# Recognizing a RelE toxin with a nanobody

A surface that mixes greasy side chains with charged ones poses two problems at once: a binder must displace water from the first kind without leaving the second stranded. The target here, the addiction module toxin RelE from the TACK group of archaea, presents such a mixture.

Target sequence: MSYRLETTRKFEKGFRKLASDLKRRVDKEVRLLETQPYSGKRLRGEFEGSFSLRLGDYRVIYWVDEFAKRIILLTVAHRRRVYE

Starting nanobody: QVQLQESGGGLVQAGGSLRLSCAASGSNFIILKMGWYRQAPGKEREFVAGILYDGRATYADSVKGRFTISRDNAKNTVYLQMNSLKPEDTAVYYCAVRVIDYDSSAGQFEGIYRYWGQGTQVTVSS

Here is the predicted structure of the unmutated complex.
Amino acid sequence: MSYRLETTRKFEKGFRKLASDLKRRVDKEVRLLETQPYSGKRLRGEFEGSFSLRLGDYRVIYWVDEFAKRIILLTVAHRRRVYE
Amino acid sequence: QVQLQESGGGLVQAGGSLRLSCAASGSNFIILKMGWYRQAPGKEREFVAGILYDGRATYADSVKGRFTISRDNAKNTVYLQMNSLKPEDTAVYYCAVRVIDYDSSAGQFEGIYRYWGQGTQVTVSS
């Protein structure tokens, strides 16, 4: 079963700031979530229920809406800032 | 924007029970997690219990076996059943929700945010 990707304004702002090669890699990796929604690292504590994808020093935070079969891309940022 | 309405606090004797409720209202959001934190005078706010969108619950060690969190998905309401209360449970209890906000005028999600209730006092006398 395939999940629909949706973005947030916060994710889009972070995405626009990325270098061109990183934009292409992020795009490729998030599209894999359409068929592998749980492949990211499961977050704990305050952010429990969300997941992160690692792309070098960057992280994509996302949430899986199992009921609506969609993935909401919440933010993308450098690992030092993404959990702030 | 989400608004939180807490209820159910009060004064109770040790060994007694209370049930807290927190209703999330407003429009244009998806609730990811709801939960309860508490803060006693002179102490840091601490996690008590949380329940995810899918119903998975987690508890602080100090309340396991005594407190039960549950939710009513249709009402966006979370409940905390507190049994076998002890004086050390005395605190202001805060409802918290983590949501994804949606901007209906733009047809787009904003991002993920956390909102806090005003708090409700729970006092357990010996």
């Amino acid at each position: 079963m395939s999940y629909r990707l949706e973005t947030t304004r916060k994710f889009e702002k972070g995405f626009r700031k990325l270098a061109s090669d990183l934009k292409r890699r992020v795009d490729k990796e998030v599209r894999l979530l359409e068929t592998q929604p749980y492949s990211g690292k499961r977050l704990r504590g305050e952010f429990e229920g969300s997941f992160s994808l690692r792309l070098g020093d960057y992280r994509v935070i996302y949430w899986v809406d199992e009921f609506a079969k969609r993935i909401i891309l919440l933010t993308v940022a450098h690992r030092r800032r993404v959990y702030e | 924007q989400v608004q939180l309405q807490e209820s159910g606090g009060g004064l109770v004797q040790a060994g007694g029970s209370l049930r807290l409720s927190c209703a999330a209202s407003g429009s244009n959001f998806i609730i990811l997690k709801m939960g309860w934190y508490r803060q006693a005078p002179g102490k840091e706010r601490e996690f008590v219990a949380g329940i995810l969108y899918d119903g998975r619950a987690t508890y602080a060690d100090s309340v396991k076996g005594r407190f039960t969190i549950s939710r009513d998905n249709a009402k966006n309401t979370v409940y905390l059943q507190m049994n076998s209360l002890k004086p050390e449970d005395t605190a202001v209890y805060y409802c918290a929700v983590r949501v994804i906000d949606y901007d209906s005028s733009a047809g787009q999600f904003e991002g993920i945010y956390r909102y806090w209730g005003q708090g409700t006092q729970v006092t357990v006398s010996s």

Residues are numbered sequentially along each chain, not by an antibody scheme. Every structure and every verdict on binding here comes from computation, not experiment. Each step alters the baseline, the best design so far.

## The hydrophobic patch and its borders

Step 1 makes three swaps in the binder: L32A, Q108K and I112G. L32 rests on target W63, Q108 meets target R9 and E12, and I112 covers target L74. In the prediction, the trio seems to hurt binding badly. No reliable pose emerges, perhaps because two hydrophobic side chains are cut back at once, though the added positive charge near target R9 may contribute.

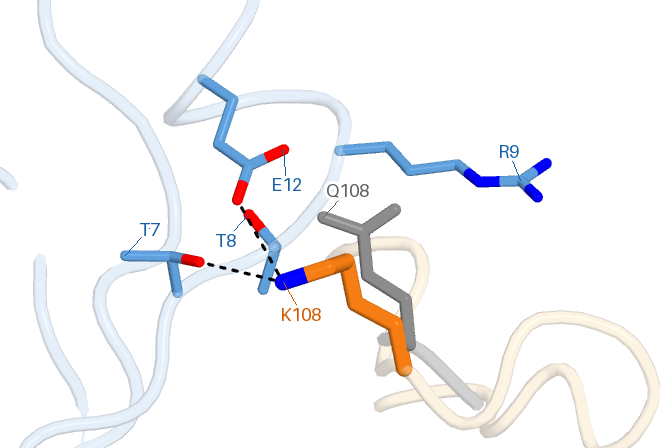
Q108K near target R9 and E12, with the old side chain gray, the new one orange and target residues blue. Here and below, any dashes link polar atoms that lie close in one sampled model; the text goes by what most predictions agree on, which may be fewer bonds.

Step 2 pairs I100V with R114Y. Binder I100 spans target W63, I72 and L74, while R114 forms a salt bridge with target E46. The pair weakens predicted binding. Valine only grazes I72 and L74, and E46 loses its salt bridges to both binder 114 and R98. Either deficit could be responsible.

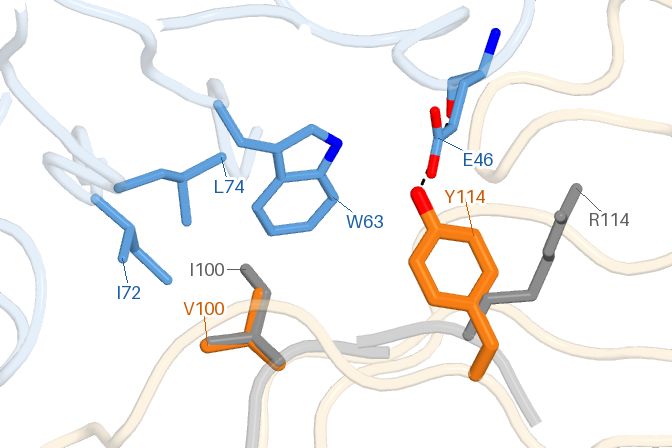
I100V and R114Y with target E46, W63, I72 and L74.

Step 3 tries I112L, where the isoleucine touches only target L74. With this swap, computed affinity rises, and the variant becomes the baseline. Leucine keeps L74 and also reaches target F47. Moving the branch one carbon outward probably improves the fit enough to outweigh a hydrogen bond lost between binder R98 and the target backbone.

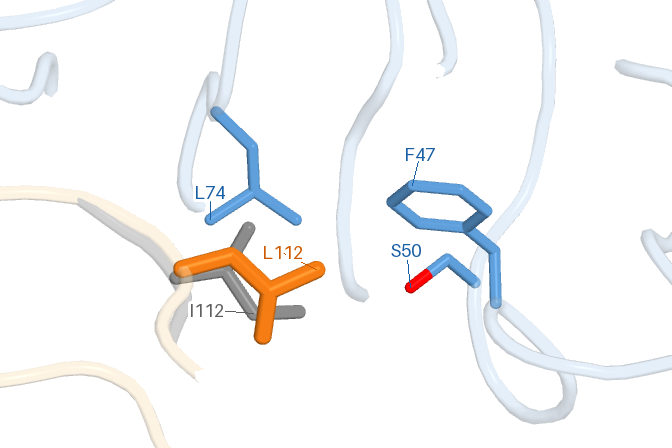
I112L with target F47, S50 and L74.

## The stretch around target R9 and the rim of W63

Step 4 combines L32Y and F109L. L32 lies on target W63, and F109 lies against target T8, R70 and I72. The combination makes for a much worse binder in the model. Y32 adds target G49, L109 trades R70 for target E6, and binder I100 loses I72. Extra bulk at 32 and the missing ring at 109 are both plausible causes.

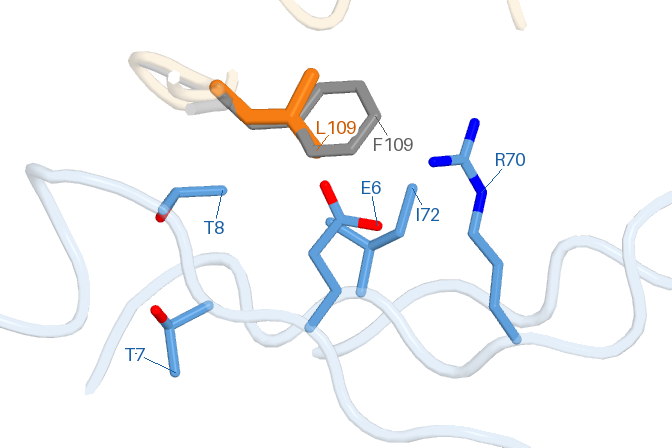
F109L with target E6, T8, R70 and I72.

Step 5 changes the same two residues with L32V and F109Y, and adds E110D. Binder E110 has a salt bridge to target R9 and a backbone hydrogen bond to target K10. The modelled grip tightens, and all three swaps are carried forward.

V32 touches target G49 as well as W63, and Y109 keeps a ring while hydrogen-bonding to target R70. D110 gives up the salt bridge but pairs its backbone with both R9 and K10. Binder Y53 also settles onto W63, although L112 slips off F47. The added hydrogen bonds may explain the gain, but no single swap can claim it.

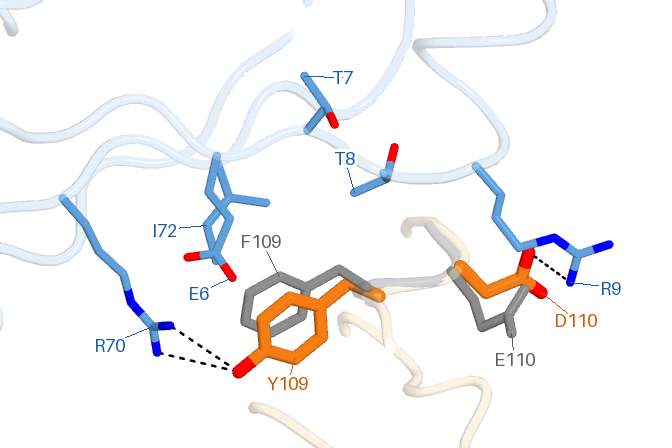
F109Y and E110D with target E6, T8, R9, R70 and I72.

Step 6 introduces I30R and L112I, at residues touching target W63 and L74 respectively. By computation, this seems to hurt binding. R30 keeps W63 and forms a salt bridge with target D65, but sits close to the like charge of target R70. That repulsion may matter, as may the reversal of step 3.

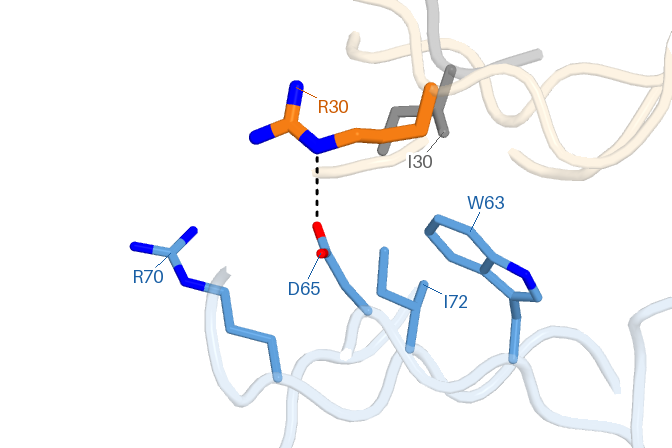
I30R with target W63, D65, R70 and I72.

## From the acidic loop to the strands

Step 7 installs L52P and Y53P in CDR2. L52 leans on target E48 and G49, and Y53 on target W63. The swaps are predicted to weaken binding. Neither proline holds a lasting contact, presumably because its short ring lacks reach or reshapes the loop.

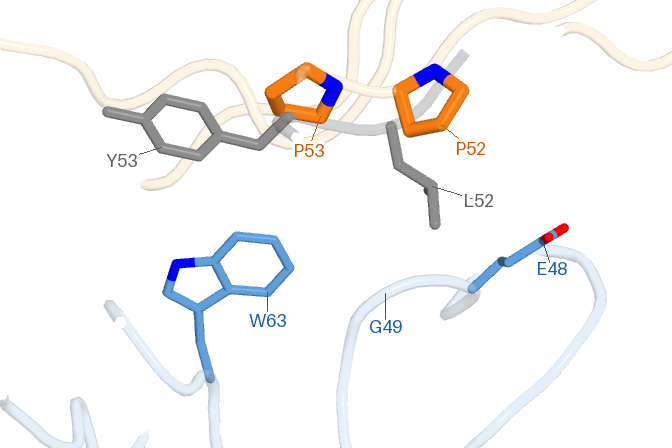
L52P and Y53P with target E48, G49 and W63.

Step 8 brings I100L, Y109E and R114K. The old residues engage, in turn, the target's hydrophobic patch, its T8, R70 and I72 cluster, and its E46. Expected affinity falls steeply. There is no trustworthy pose to inspect, but a carboxylate beside target E6 and nonpolar I72 is a reasonable suspect.

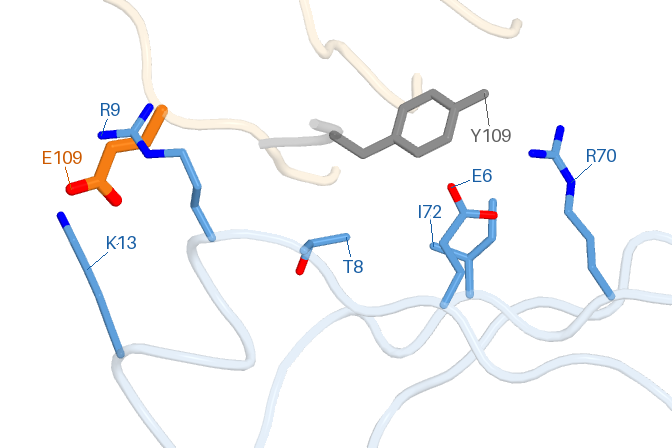
Y109E, overlaid on the baseline pose, with target E6, T8, R9, R70 and I72.

Step 9 applies V32Y, D103W and Y109N. V32 touches target G49 and W63, D103 pairs with the charge of target R9, and Y109 covers target T8 and I72. The set makes for a far poorer predicted binder, again without a dependable pose. Crowding, a lost salt bridge and a lost ring could each play a part.

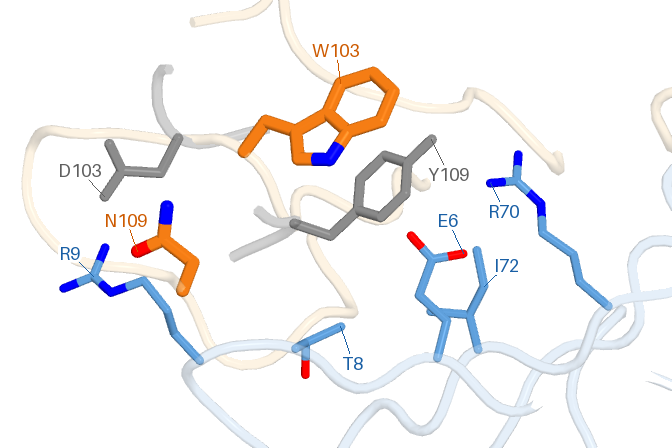
Y109N and D103W, overlaid on the baseline pose, with target T8, R9, R70 and I72.

Step 10 alters the binder by I31A and L52I. I31 has no persistent contact, while L52 meets target E48 and G49. The computed grip becomes tighter, and both swaps join the baseline. A31 remains out of contact, I52 keeps the same partners, and binder L112 regains target F47. A subtle repositioning is possible, but contacts at the swapped sites do not explain the gain.

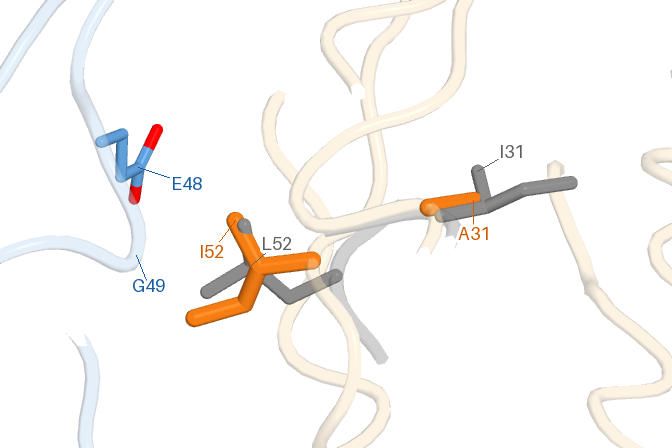
L52I and I31A with target E48 and G49.

Step 11 tests I100L, D103R and L112F. I100 and L112 together cover target F47, W63, I72 and L74, and D103 bridges to target R9. The set seems to hurt modelled binding severely. L100 loses W63, R103 finds no stable partner, and F112 touches nothing new. Likely costs are the thinner packing and the charge reversal near R9.

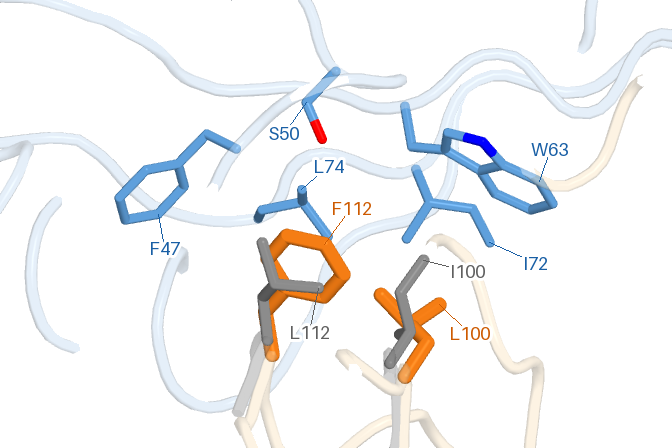
I100L and L112F with target F47, W63, I72 and L74.

## The CDR3 backbone and the CDR1 flank

Step 12 is D110P alone, at a residue whose backbone bonds to target R9 and K10. It greatly weakens predicted binding, leaving no credible pose. Proline lacks an amide hydrogen and restricts the chain, so it probably disrupts this pairing.

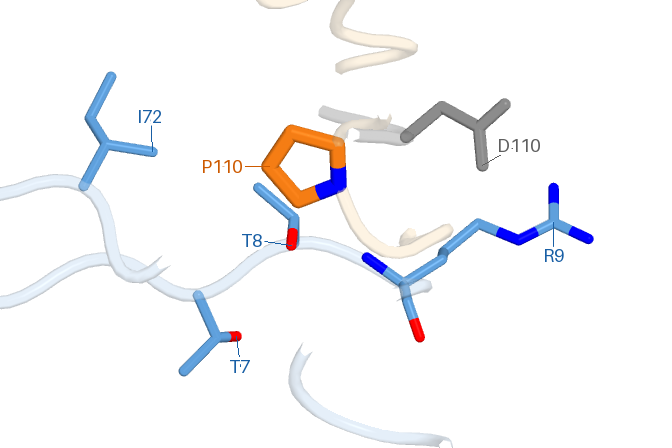
D110P, overlaid on the baseline pose, with target T7, T8, R9 and I72.

Step 13 is Y109S, replacing a tyrosine that lies on target T8 and I72 and bonds to target R70. Computed affinity falls. Serine retains only the backbone bond to target R9, and binder D110 loses its own bond to that residue. New hydrogen bonds from binder Y102 and Q108 apparently cannot make up for the ring.

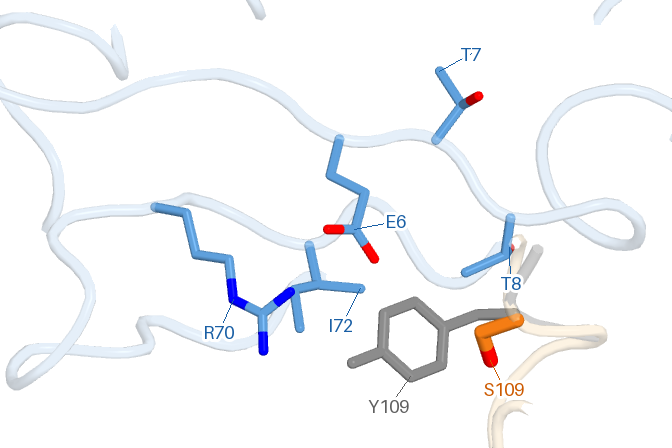
Y109S with target E6, T7, T8, R70 and I72.

Step 14 is V32W, where valine sits against target G49 and W63. This makes for a much worse binder by prediction, with no convincing pose. The space is probably too tight for an indole, which also fits the results for both variants carrying Y32.

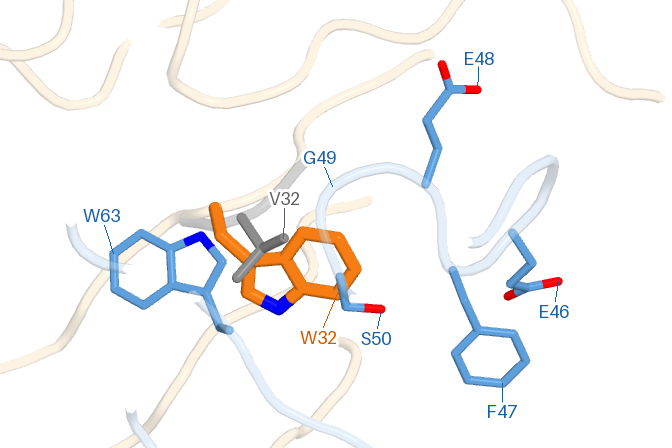
V32W with target E46 through S50 and W63.

Step 15 is A106K, at an alanine that just brushes target R9. The expected grip stays about as it was, and the baseline is retained. Lysine brings a like charge near R9, while binder Q108 gains a hydrogen bond to target E12. These may cancel, or water may screen the repulsion.

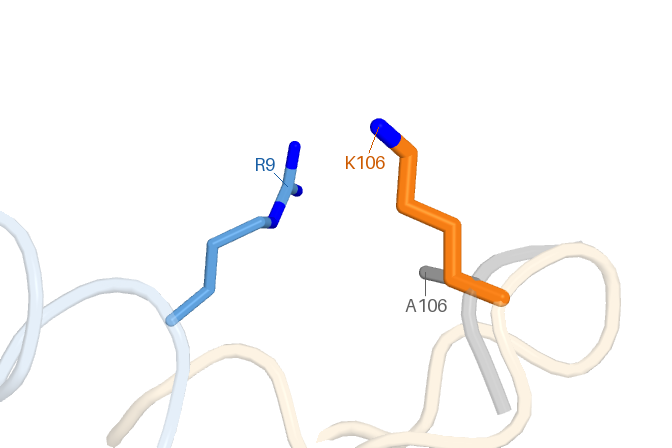
A106K with target R9.

Step 16 is Y109T, again replacing the ring over target T8 and I72. The swap seems to hurt computed binding greatly. The pose shifts, threonine merely skims target K10, and binder D103, Q108 and D110 all lose contacts with R9. This suggests that the ring helps hold the whole segment in register.

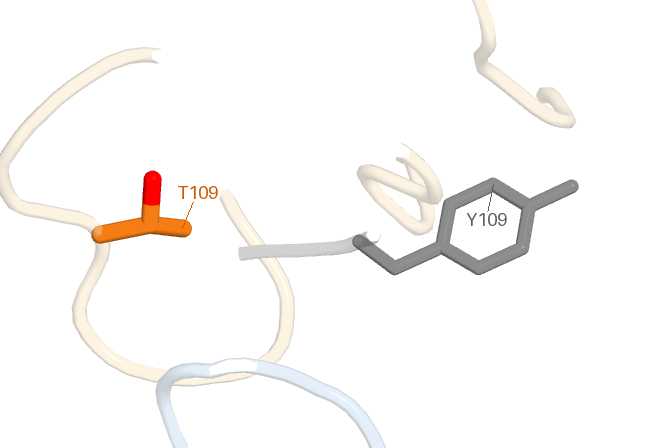
Y109T, with the baseline binder overlaid on the variant's pose.

Step 17 couples the same Y109T with K33H. Binder K33 bonds to the backbone of target G45 and forms a salt bridge with target E48. The pair sharply weakens modelled binding. Here T109 touches target T8, bonds to E6 and keeps its backbone link to R9, but misses I72 and R70. H33, shorter and mostly uncharged, scarcely reaches G45 or E48. Since Y109T alone is so costly, the share due to histidine is unknown.

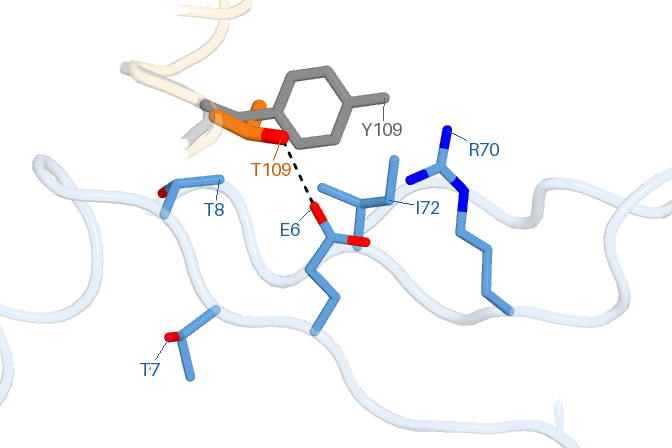
Y109T with target E6, T8, R70 and I72.

## The whole interface

The best design is the baseline set in step 10, carrying I31A, L32V, L52I, F109Y, E110D and I112L. It is predicted to bind far better than the start, and its interface is modelled with confidence.

Final nanobody: QVQLQESGGGLVQAGGSLRLSCAASGSNFIAVKMGWYRQAPGKEREFVAGIIYDGRATYADSVKGRFTISRDNAKNTVYLQMNSLKPEDTAVYYCAVRVIDYDSSAGQYDGLYRYWGQGTQVTVSS

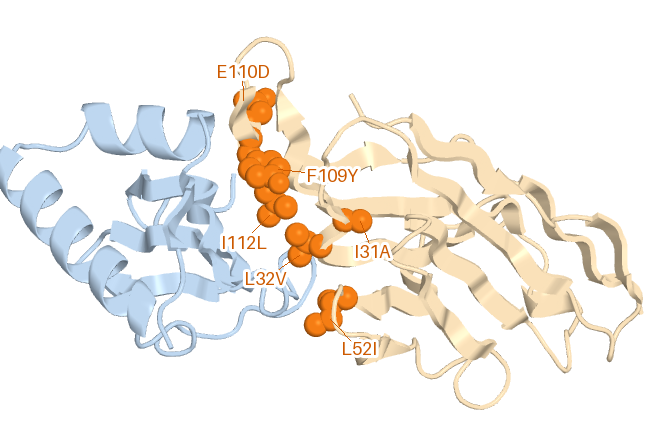
The final complex, with the target pale blue, the binder pale orange and side chains that differ from the start as orange spheres.

The predictions favor an aromatic ring at binder 109, with tyrosine able to cover target T8 and I72 and bond to R70, and a backbone at 110 free to pair with target R9 and K10. They favor aliphatic residues on the hydrophobic patch: isoleucine at 100, leucine at 112 and a compact valine at 32. Around this core, the preferred design matches charges, setting binder K33 against target E48, R98 and R114 against target E46, and D103 against target R9, although no step tests these pairs singly.

The clearest things to avoid are a small polar residue at 109, proline at 110 and a bulky aromatic at 32. Combined swaps also argue, less directly, against prolines at 52 and 53, trimmed hydrophobic side chains at 100 and 112, and a positive charge at 103.